# A minibinder on an SpvB/TcaC N-terminal domain-containing protein

The surface this binder covers is made mostly of β-strands, with aromatic and aliphatic side chains lying among polar ones and a strand edge available for backbone pairing. It belongs to an SpvB/TcaC N-terminal domain-containing protein from Enhygromyxa salina.

Target sequence: MHALDEQGEVWTQVRDGHRVHRFMPRVEGGFARIERWTSQATGEVHWRTITPDNVTSLYGVTPFGRVSDPGDPKRVFSWLLEESHDDRGNIVVYEYKPEDLAGVDQSALEERPRLAKTSVQAQRYLKRIKYSNATPFVKGGWLFKVVLDYGEHGVMHGEQLEVSPSEVREWPARQDTFSTNRAGFELRTRRLCRRVLMFHHFSAALGPAPYLVASTDFIHDEGPALT

Starting binder, 93 residues: GKKIEAIISAFGKEKVKEHILAIIVVDLIVLAFLVLGQPENIDFSYYVGGEKVEIPQEIIDEAKQIFESIKGNQSKIVEYFREKGKIILELLS

This is the structural model for those sequences.
């Protein structure tokens, strides 16, 4: 529902090169308002929510945070959370890794018809959460980084833990890949989060490199490819 | 399964390190739940300092209670991250 101004017209404002429209929540919730931001230069849309206690969240600001039809980037199925910040200068950032053909058996019968379709690479996977910025209101100097590992941060063997803070191999495809068509295009999911890695960046206490403090492995039952 | 005190002692003898490790274990579990949403059918293995550990069910239940109290509320999630950062920085100072 579009919010209205004092004259009863659709509320709108230009800010930071964007046409901003406000929406009222349809159900009672934690949001004071919802904003749609349309770039005047590109027509790209992203969304913002603001809570009653002034926490702002930004959804789908970059192409990495949008699940959209590659043949029509304005046809967005999902705007993904990329940032939240409060009015005290604390920022949390969410980063995504786009789907690709790495680790995919391109000779497999279920994949051969899909290789010509760019829309099967539209999926996005949460990759990193960064929080506790060193300087209020400034992105950067993150004291904590959480990394979602889809198999690219080391080889997992029994009870031995092999972990790199960087991607050291191509991420594998899951055995039970699948597609959905609710977006109005095929959205194929080929990756499976294998573990969560928690890194601390306290240079004075832990040294200058990222320090792996803890991790958890997810134990999945994988079946054969579904489609 | 091992007590939370055993996990703390595996990292060292200093009181500050012990408090930090307790916070880290709860945070790891809360983060895992936030990542998965509702992980009803997924088993977990936990590692602290590179060592596989068994976490007492009471600590897992505490992390579940925290997760339930913040899930779906981005304001509370941001507050949770902010407060954990402050606690760890104070313990290191």
């Amino acid at each position: 529902m579009h919010a209205l101004d004092e004259q009863g017209e659709v509320w709108t404002q230009v800010r930071d090169g964007h046409r901003v429209h406000r929406f009222m929540p349809r159900v009672e919730g934690g949001f004071a308002r919802i904003e749609r931001w349309t770039s005047q230069a590109t027509g790209e849309v992203h969304w913002r929510t603001i809570t009653p206690d002034n926490v702002t969240s930004l959804y789908g600001v970059t192409p990495f945070g949008r699940v959209s039809d590659p043949g029509d980037p304005k046809r967005v199925f999902s705007w993904l959370l990329e940032e939240s910040h409060d009015d005290r200068g604390n920022i949390v950032v969410y980063e995504y890794k786009p789907e690709d053909l790495a680790g995919v058996d391109q000779s497999a019968l279920e994949e051969r018809p899909r290789l010509a379709k760019t829309s099967v690479q539209a999926q996005r996977y949460l990759k990193r959460i960064k929080y506790s910025n060193a300087t209020p209101f400034v992105k950067g100097g993150w004291l904590f980084k959480v990394v979602l590992d889809y198999g690219e941060h080391g080889v997992m063997h029994g009870e031995q833990l092999e972990v790199s803070p960087s991607e050291v191999r191509e991420w594998p495809a899951r055995q039970d890949t699948f597609s959905t068509n609710r977006a109005g295009f095929e959205l194929r999911t080929r990756r499976l989060c294998r573990r969560v890695l928690m890194f601390h960046h306290f240079s004075a206490a832990l040294g200058p490199a990222p320090y792996l403090v803890a991790s958890t492995d997810f134990i999945h039952d994988e079946g054969p490819a579904l489609t | 399964g091992k007590k939370i005190e055993a996990i703390i002692s595996a990292f060292g003898k200093e009181k500050v390190k012990e408090h930090i490790l307790a916070i880290i274990v709860v945070d790891l579990i809360v983060l895992a739940f936030l990542v998965l949403g509702q992980p009803e059918n997924i088993d977990f293995s936990y590692y602290v300092g590179g060592e596989k550990v068994e976490i007492p069910q009471e600590i897992i239940d505490e992390a579940k209670q925290i997760f339930e109290s913040i899930k779906g509320n981005q304001s509370k999630i941001v507050e949770y991250f902010r407060e954990k950062g402050k606690i760890i920085l104070e313990l290191l100072s």

All structures and binding effects described here are computed, not measured.

The starting binder meets the target chiefly through helix 2, strand 1 and helix 4. Each design makes one or more swaps in the template, the best binder so far, and is compared with it. Swaps always name binder residues.

## Design 1

With I24M and Y47H, predicted affinity falls, and neither swap is kept. On binder helix 2, methionine retains target H200 but trades target V213 for F144 and M198. On strand 1, histidine preserves the backbone bond to target S215 but loses tyrosine's packing against target D217. A backbone bond to target I219 also disappears. Either swap could be responsible.

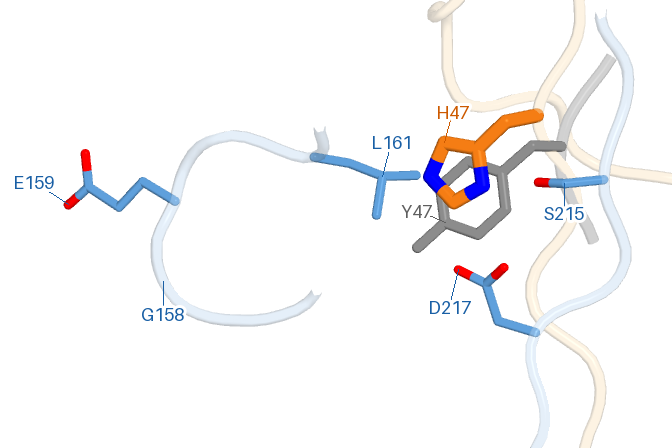
Y47H near target L161, S215 and D217, with the old side chain gray, the new one orange and target residues blue. Each close-up shows one of several predicted models, with close polar atoms joined by dashes; a bond that most other predictions lack is treated as absent in the text.

## Design 2

L31F, F81R and L89I are predicted to impair binding severely, so the template stays. The original side chains lie against target V146, V92 and Y131, and L143 and F202, respectively. The variant cannot be placed reliably, leaving its contacts unknown. Putting charged arginine on a largely nonpolar patch is one plausible cause.

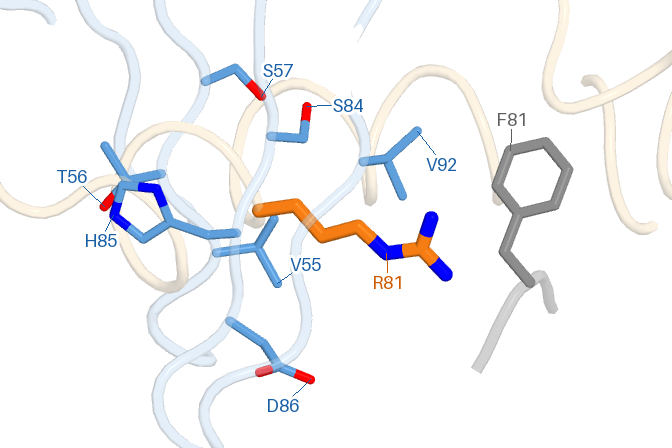
F81R near target V55, D86 and V92, with the variant laid onto the template's pose.

## Design 3

Y47F is predicted to be tolerated, with no gain to carry forward. Both rings rest on target L161 and D217, and the strand's backbone bond to target S215 persists. The tyrosine hydroxyl therefore seems to contribute little.

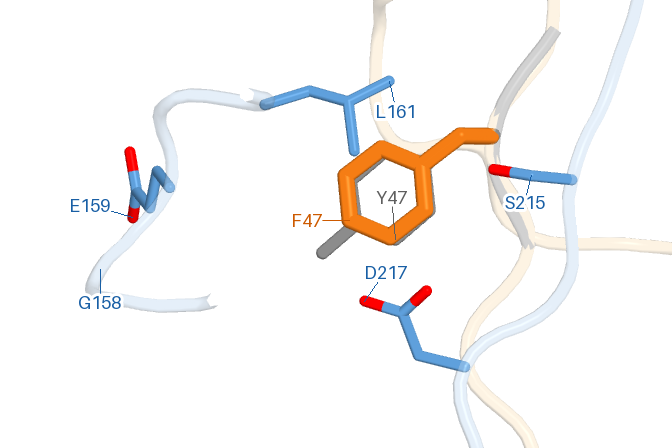
Y47F beside target L161, S215 and D217.

## Design 4

V35W with S45N ranks about level with the template, which is retained. On helix 2, valine touches target L148, whereas the larger tryptophan finds no stable partner. Binder position 45 still pairs with target D217 but loses its bond to T216. Elsewhere, binder D27 gains a hydrogen bond to that threonine, so gains and losses may cancel.

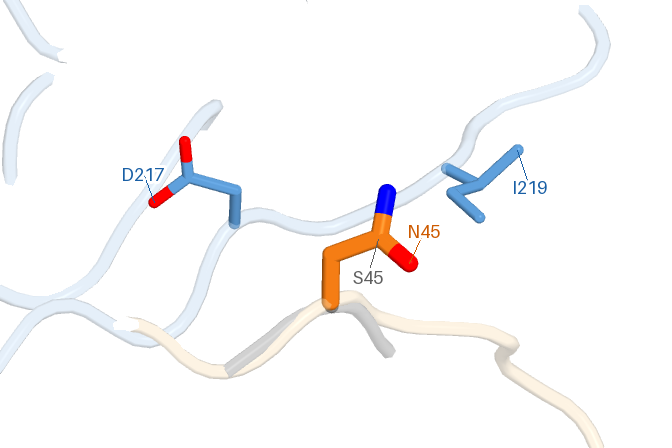
S45N beside target D217 and I219.

## Design 5

Predicted affinity falls sharply with L36K, and the swap is dropped. Lysine keeps leucine's contact with target F218 and adds a hydrogen bond to the target I219 backbone. However, the binder shifts, and its L28 leaves target S215 and T216. An extra hydrogen bond apparently cannot repay the cost of placing a charge in this hydrophobic part of helix 2.

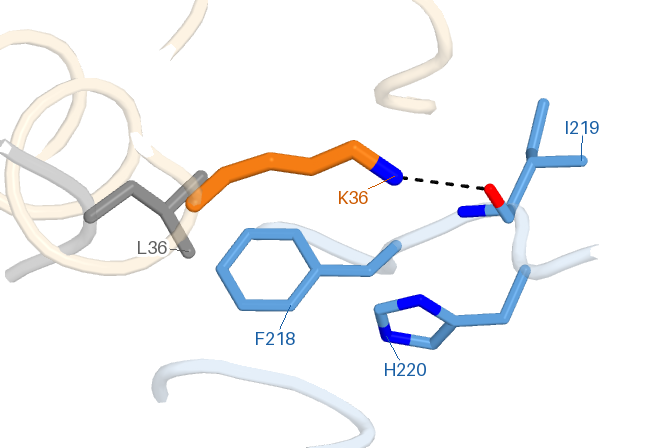
L36K beside target F218, I219 and H220.

## Design 6

L92A ranks lower and is set aside. Near the end of helix 4, leucine reaches target F202 and A205, while alanine holds neither. Binder I88 also loses target F202, suggesting that the longer side chain supports a small hydrophobic cluster.

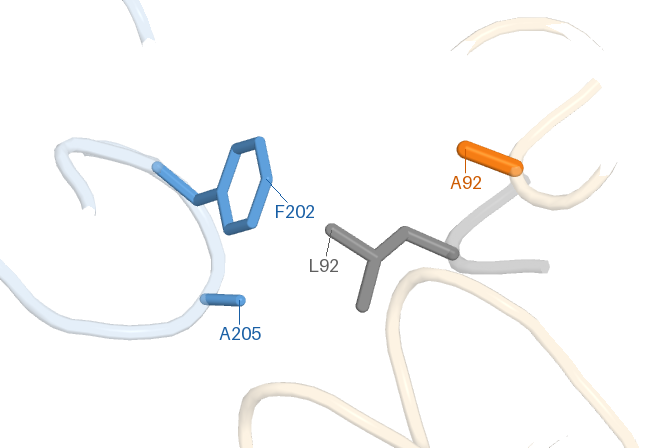
L92A near target F202 and A205.

## Design 7

With S45K, predicted affinity rises, and this design becomes the template. The strand keeps its hydrogen bonds to target T216 and D217, and lysine adds packing against target I219. Its long hydrocarbon stem probably supplies reach that serine and asparagine lack. Binder I24 also picks up target M198.

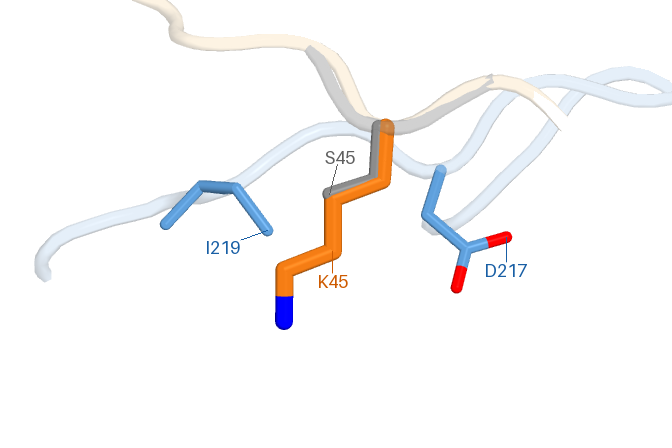
S45K beside target D217 and I219.

## Design 8

L28F, G49K and L89S are predicted to be highly damaging, and none is kept. Phenylalanine adds target V196 to leucine's contacts, lysine loses the loop glycine's backbone bond to target V213, and serine only grazes target L143, where leucine packs.

The binder moves, and its strand slips by two residues: binder D43 now pairs with target D217 instead of I219. This slip may explain the loss, but it cannot be assigned to one swap.

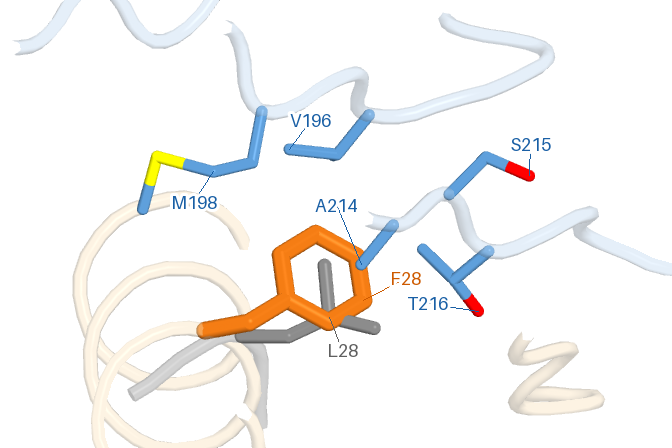
L28F among target V196, M198, A214 and T216.

## Design 9

F11Y and V78F are predicted to improve binding, and both enter the template. On helix 1, phenylalanine has no lasting target contact, but tyrosine hydrogen-bonds to target H200. On helix 4, valine touches only target V55, whereas phenylalanine also spreads across S84, H85, D86, N90 and V92. Binder Q74 loses target S84. The new polar bond and the broader packing could each help, and this design does not separate them.

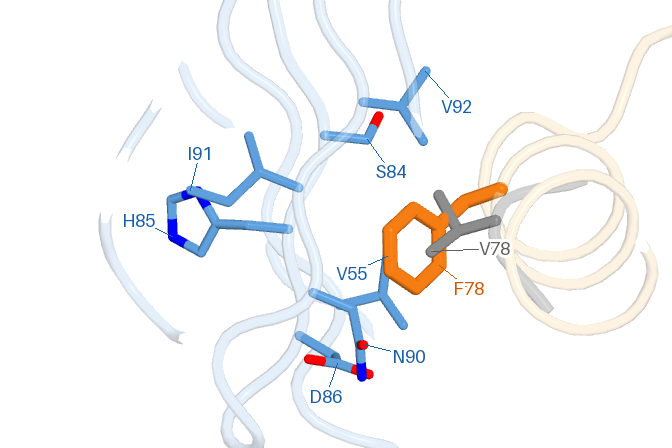
V78F among target V55, S84, H85, D86, N90 and V92.

## Design 10

Predicted affinity is lower with L28E, so leucine stays. From helix 2, leucine covers target M198, A214, S215 and T216, of which glutamate keeps only M198. Binder K45 also loses its bond to target T216. A carboxylate is costly to remove from water, and this patch appears to offer little in return.

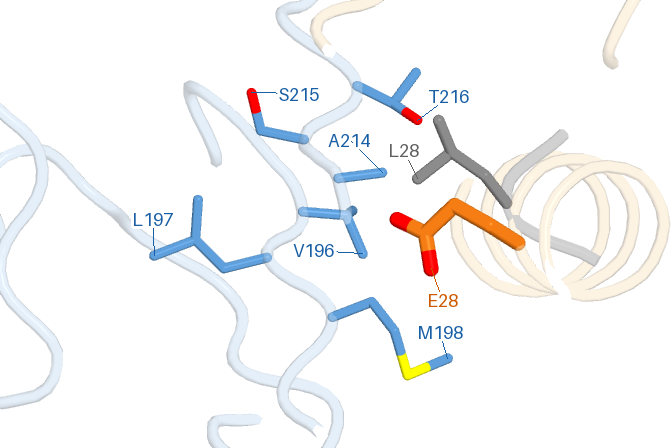
L28E near target M198, A214, S215 and T216.

## Design 11

I23L, D27F and D43K leave predicted affinity about the same, and the template stands. Neither side chain at binder position 23 engages the target steadily. Phenylalanine replaces aspartate's hydrogen bond to target Y131 with packing, perhaps an even trade. Binder position 43 keeps its backbone bond and packing with target I219 despite the charge reversal.

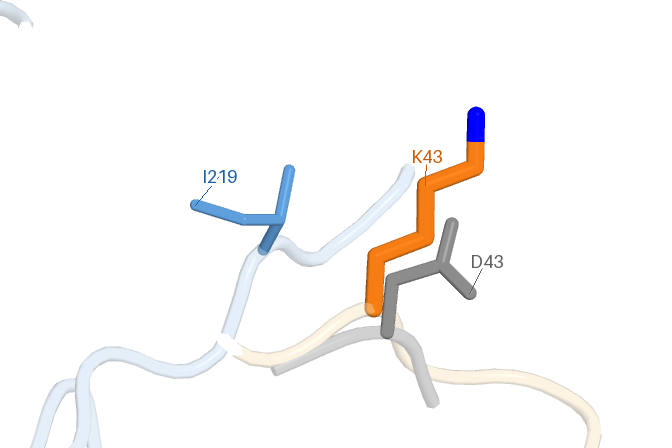
D43K beside target I219.

## Design 12

The combination of I24W, I42Y and F78S ranks far lower and is discarded. Serine gives up phenylalanine's broad packing for a hydrogen bond to target Y94. Tryptophan leaves target V213 and reaches Y131, F144 and M198, while the loop tyrosine touches target H220 instead of F218. The whole binder shifts. Losing the ring at position 78 is a likely contributor, though added bulk at the other sites may also matter.

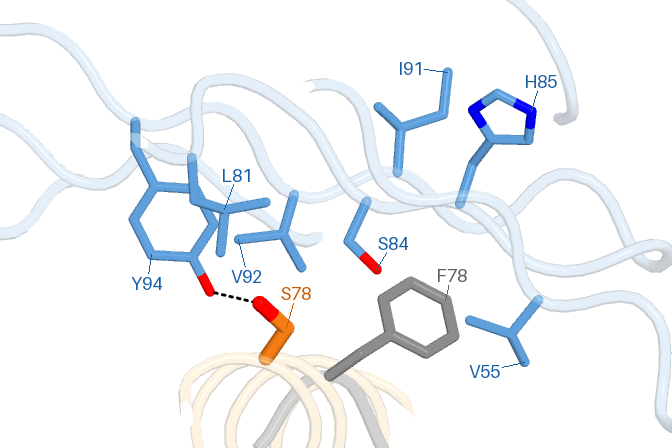
F78S near target V55, S84, V92 and Y94.

## Design 13

Together, D43K, Q74P and G85A are predicted to be advantageous, and all three join the template. Lysine preserves the contacts with target I219, and proline, like glutamine, rests on target L81. Alanine packs against target Y131 and F144, which glycine hardly reaches, and binder L89 gains target F144.

The added methyl may fill a gap and steady helix 4, since alanine favors helices more than glycine does. That is an inference, as none of these swaps is tested alone.

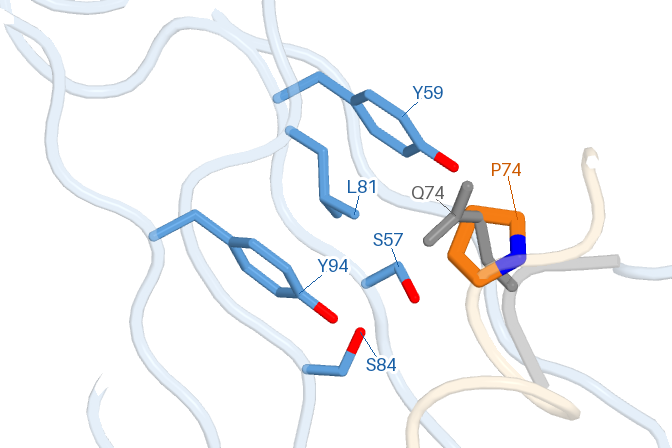
Q74P near target L81, S84 and Y94.

## Design 14

E79K makes little difference to predicted affinity and is not adopted. On helix 4, glutamate sits near the like-charged target D53, and lysine turns this into a salt bridge. The contacts do not explain the flat result, although water may screen both interactions.

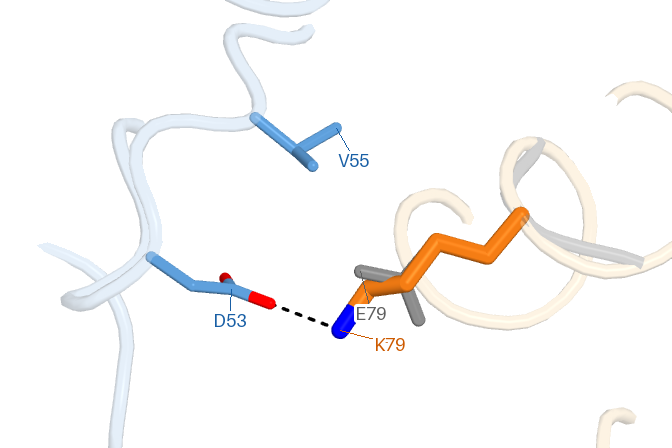
E79K near target D53 and V55.

## Design 15

With A10Y, L28E and Y46T, predicted affinity is much lower, and the template is unchanged. The binder repositions, with glutamate leaving leucine's patch for target H200 and V213. On the strand, threonine only brushes target T216, where tyrosine packs. On helix 1, alanine's marginal contact with target A205 and L206 vanishes. The drop exceeds that of L28E alone in an earlier template, suggesting that the accompanying swaps add to the cost.

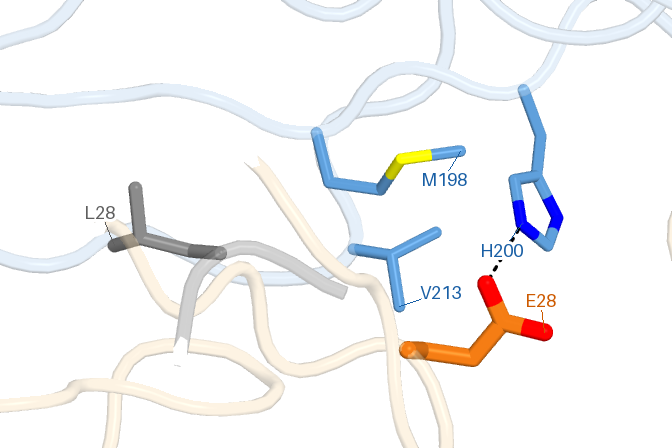
L28E near target M198, H200 and V213, with the template laid onto the new pose.

## Design 16

L28E paired with I88T is predicted to impair binding, and neither is retained. Glutamate touches target A214 and hydrogen-bonds to T216 but lacks leucine's contacts with target M198 and S215. On helix 4, threonine keeps target F144 and loses F202. Both swaps reduce nonpolar packing, which the new bond seemingly fails to replace.

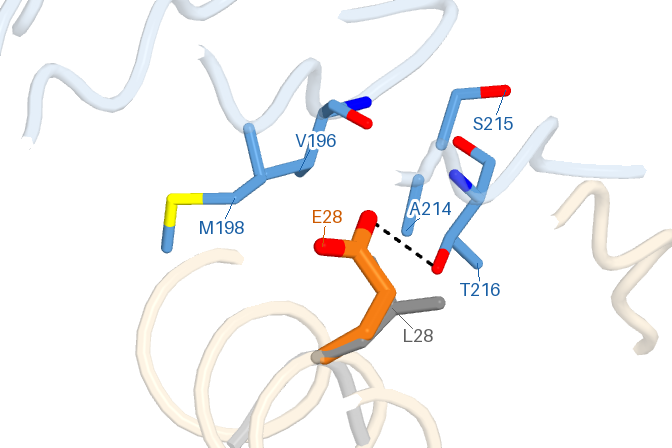
L28E near target M198, A214, S215 and T216.

## Design 17

A10Y, I23S and F44L are predicted to be tolerated, leaving the template in place. Binder positions 10 and 23 have little or no target contact before or after. On the strand, leucine meets target F218 as phenylalanine does, so this contact may not require an aromatic ring.

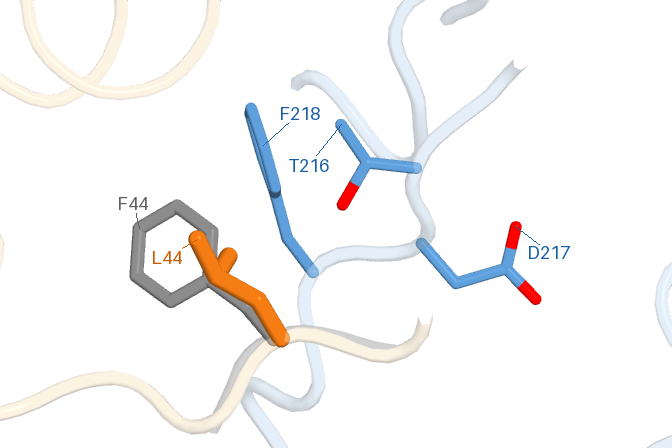
F44L beside target T216, D217 and F218.

## The final binder

Design 13 is the best overall and ranks far higher than the start, with a confidently predicted interface. It carries F11Y, D43K, S45K, Q74P, V78F and G85A.

Final sequence: GKKIEAIISAYGKEKVKEHILAIIVVDLIVLAFLVLGQPENIKFKYYVGGEKVEIPQEIIDEAKQIFESIKGNPSKIFEYFREKAKIILELLS

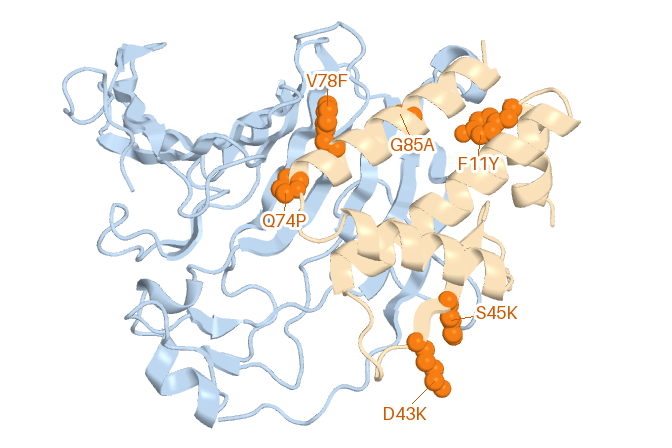
The final complex, with the target pale blue, the binder pale orange and side chains that differ from the start as orange spheres.

## What this target wants from a binder

The predictions favor a binder strand paired in register with target S215, D217 and I219. Its side chains have some freedom: position 43 accepts either charge, 44 accepts phenylalanine or leucine, and 47 accepts tyrosine or phenylalanine. At 45, lysine is preferred, probably for its reach to target I219.

On binder helix 2, they favor leucine at 28, against target M198 and A214 through T216, and at 36, against target F218. On helix 4, they favor hydrophobic side chains at 88, 89 and 92 around target F144 and F202, with the clearest evidence for binder L92. Phenylalanine at 78, alanine at 85, proline at 74 and a hydrogen-bonding tyrosine at 11 on helix 1 belong to favored combinations, though their separate contributions are unresolved.

The predictions argue against glutamate at binder position 28, lysine at 36 and shortening the side chain at 92. More generally, they discourage trading hydrophobic packing or strand register for an isolated hydrogen bond.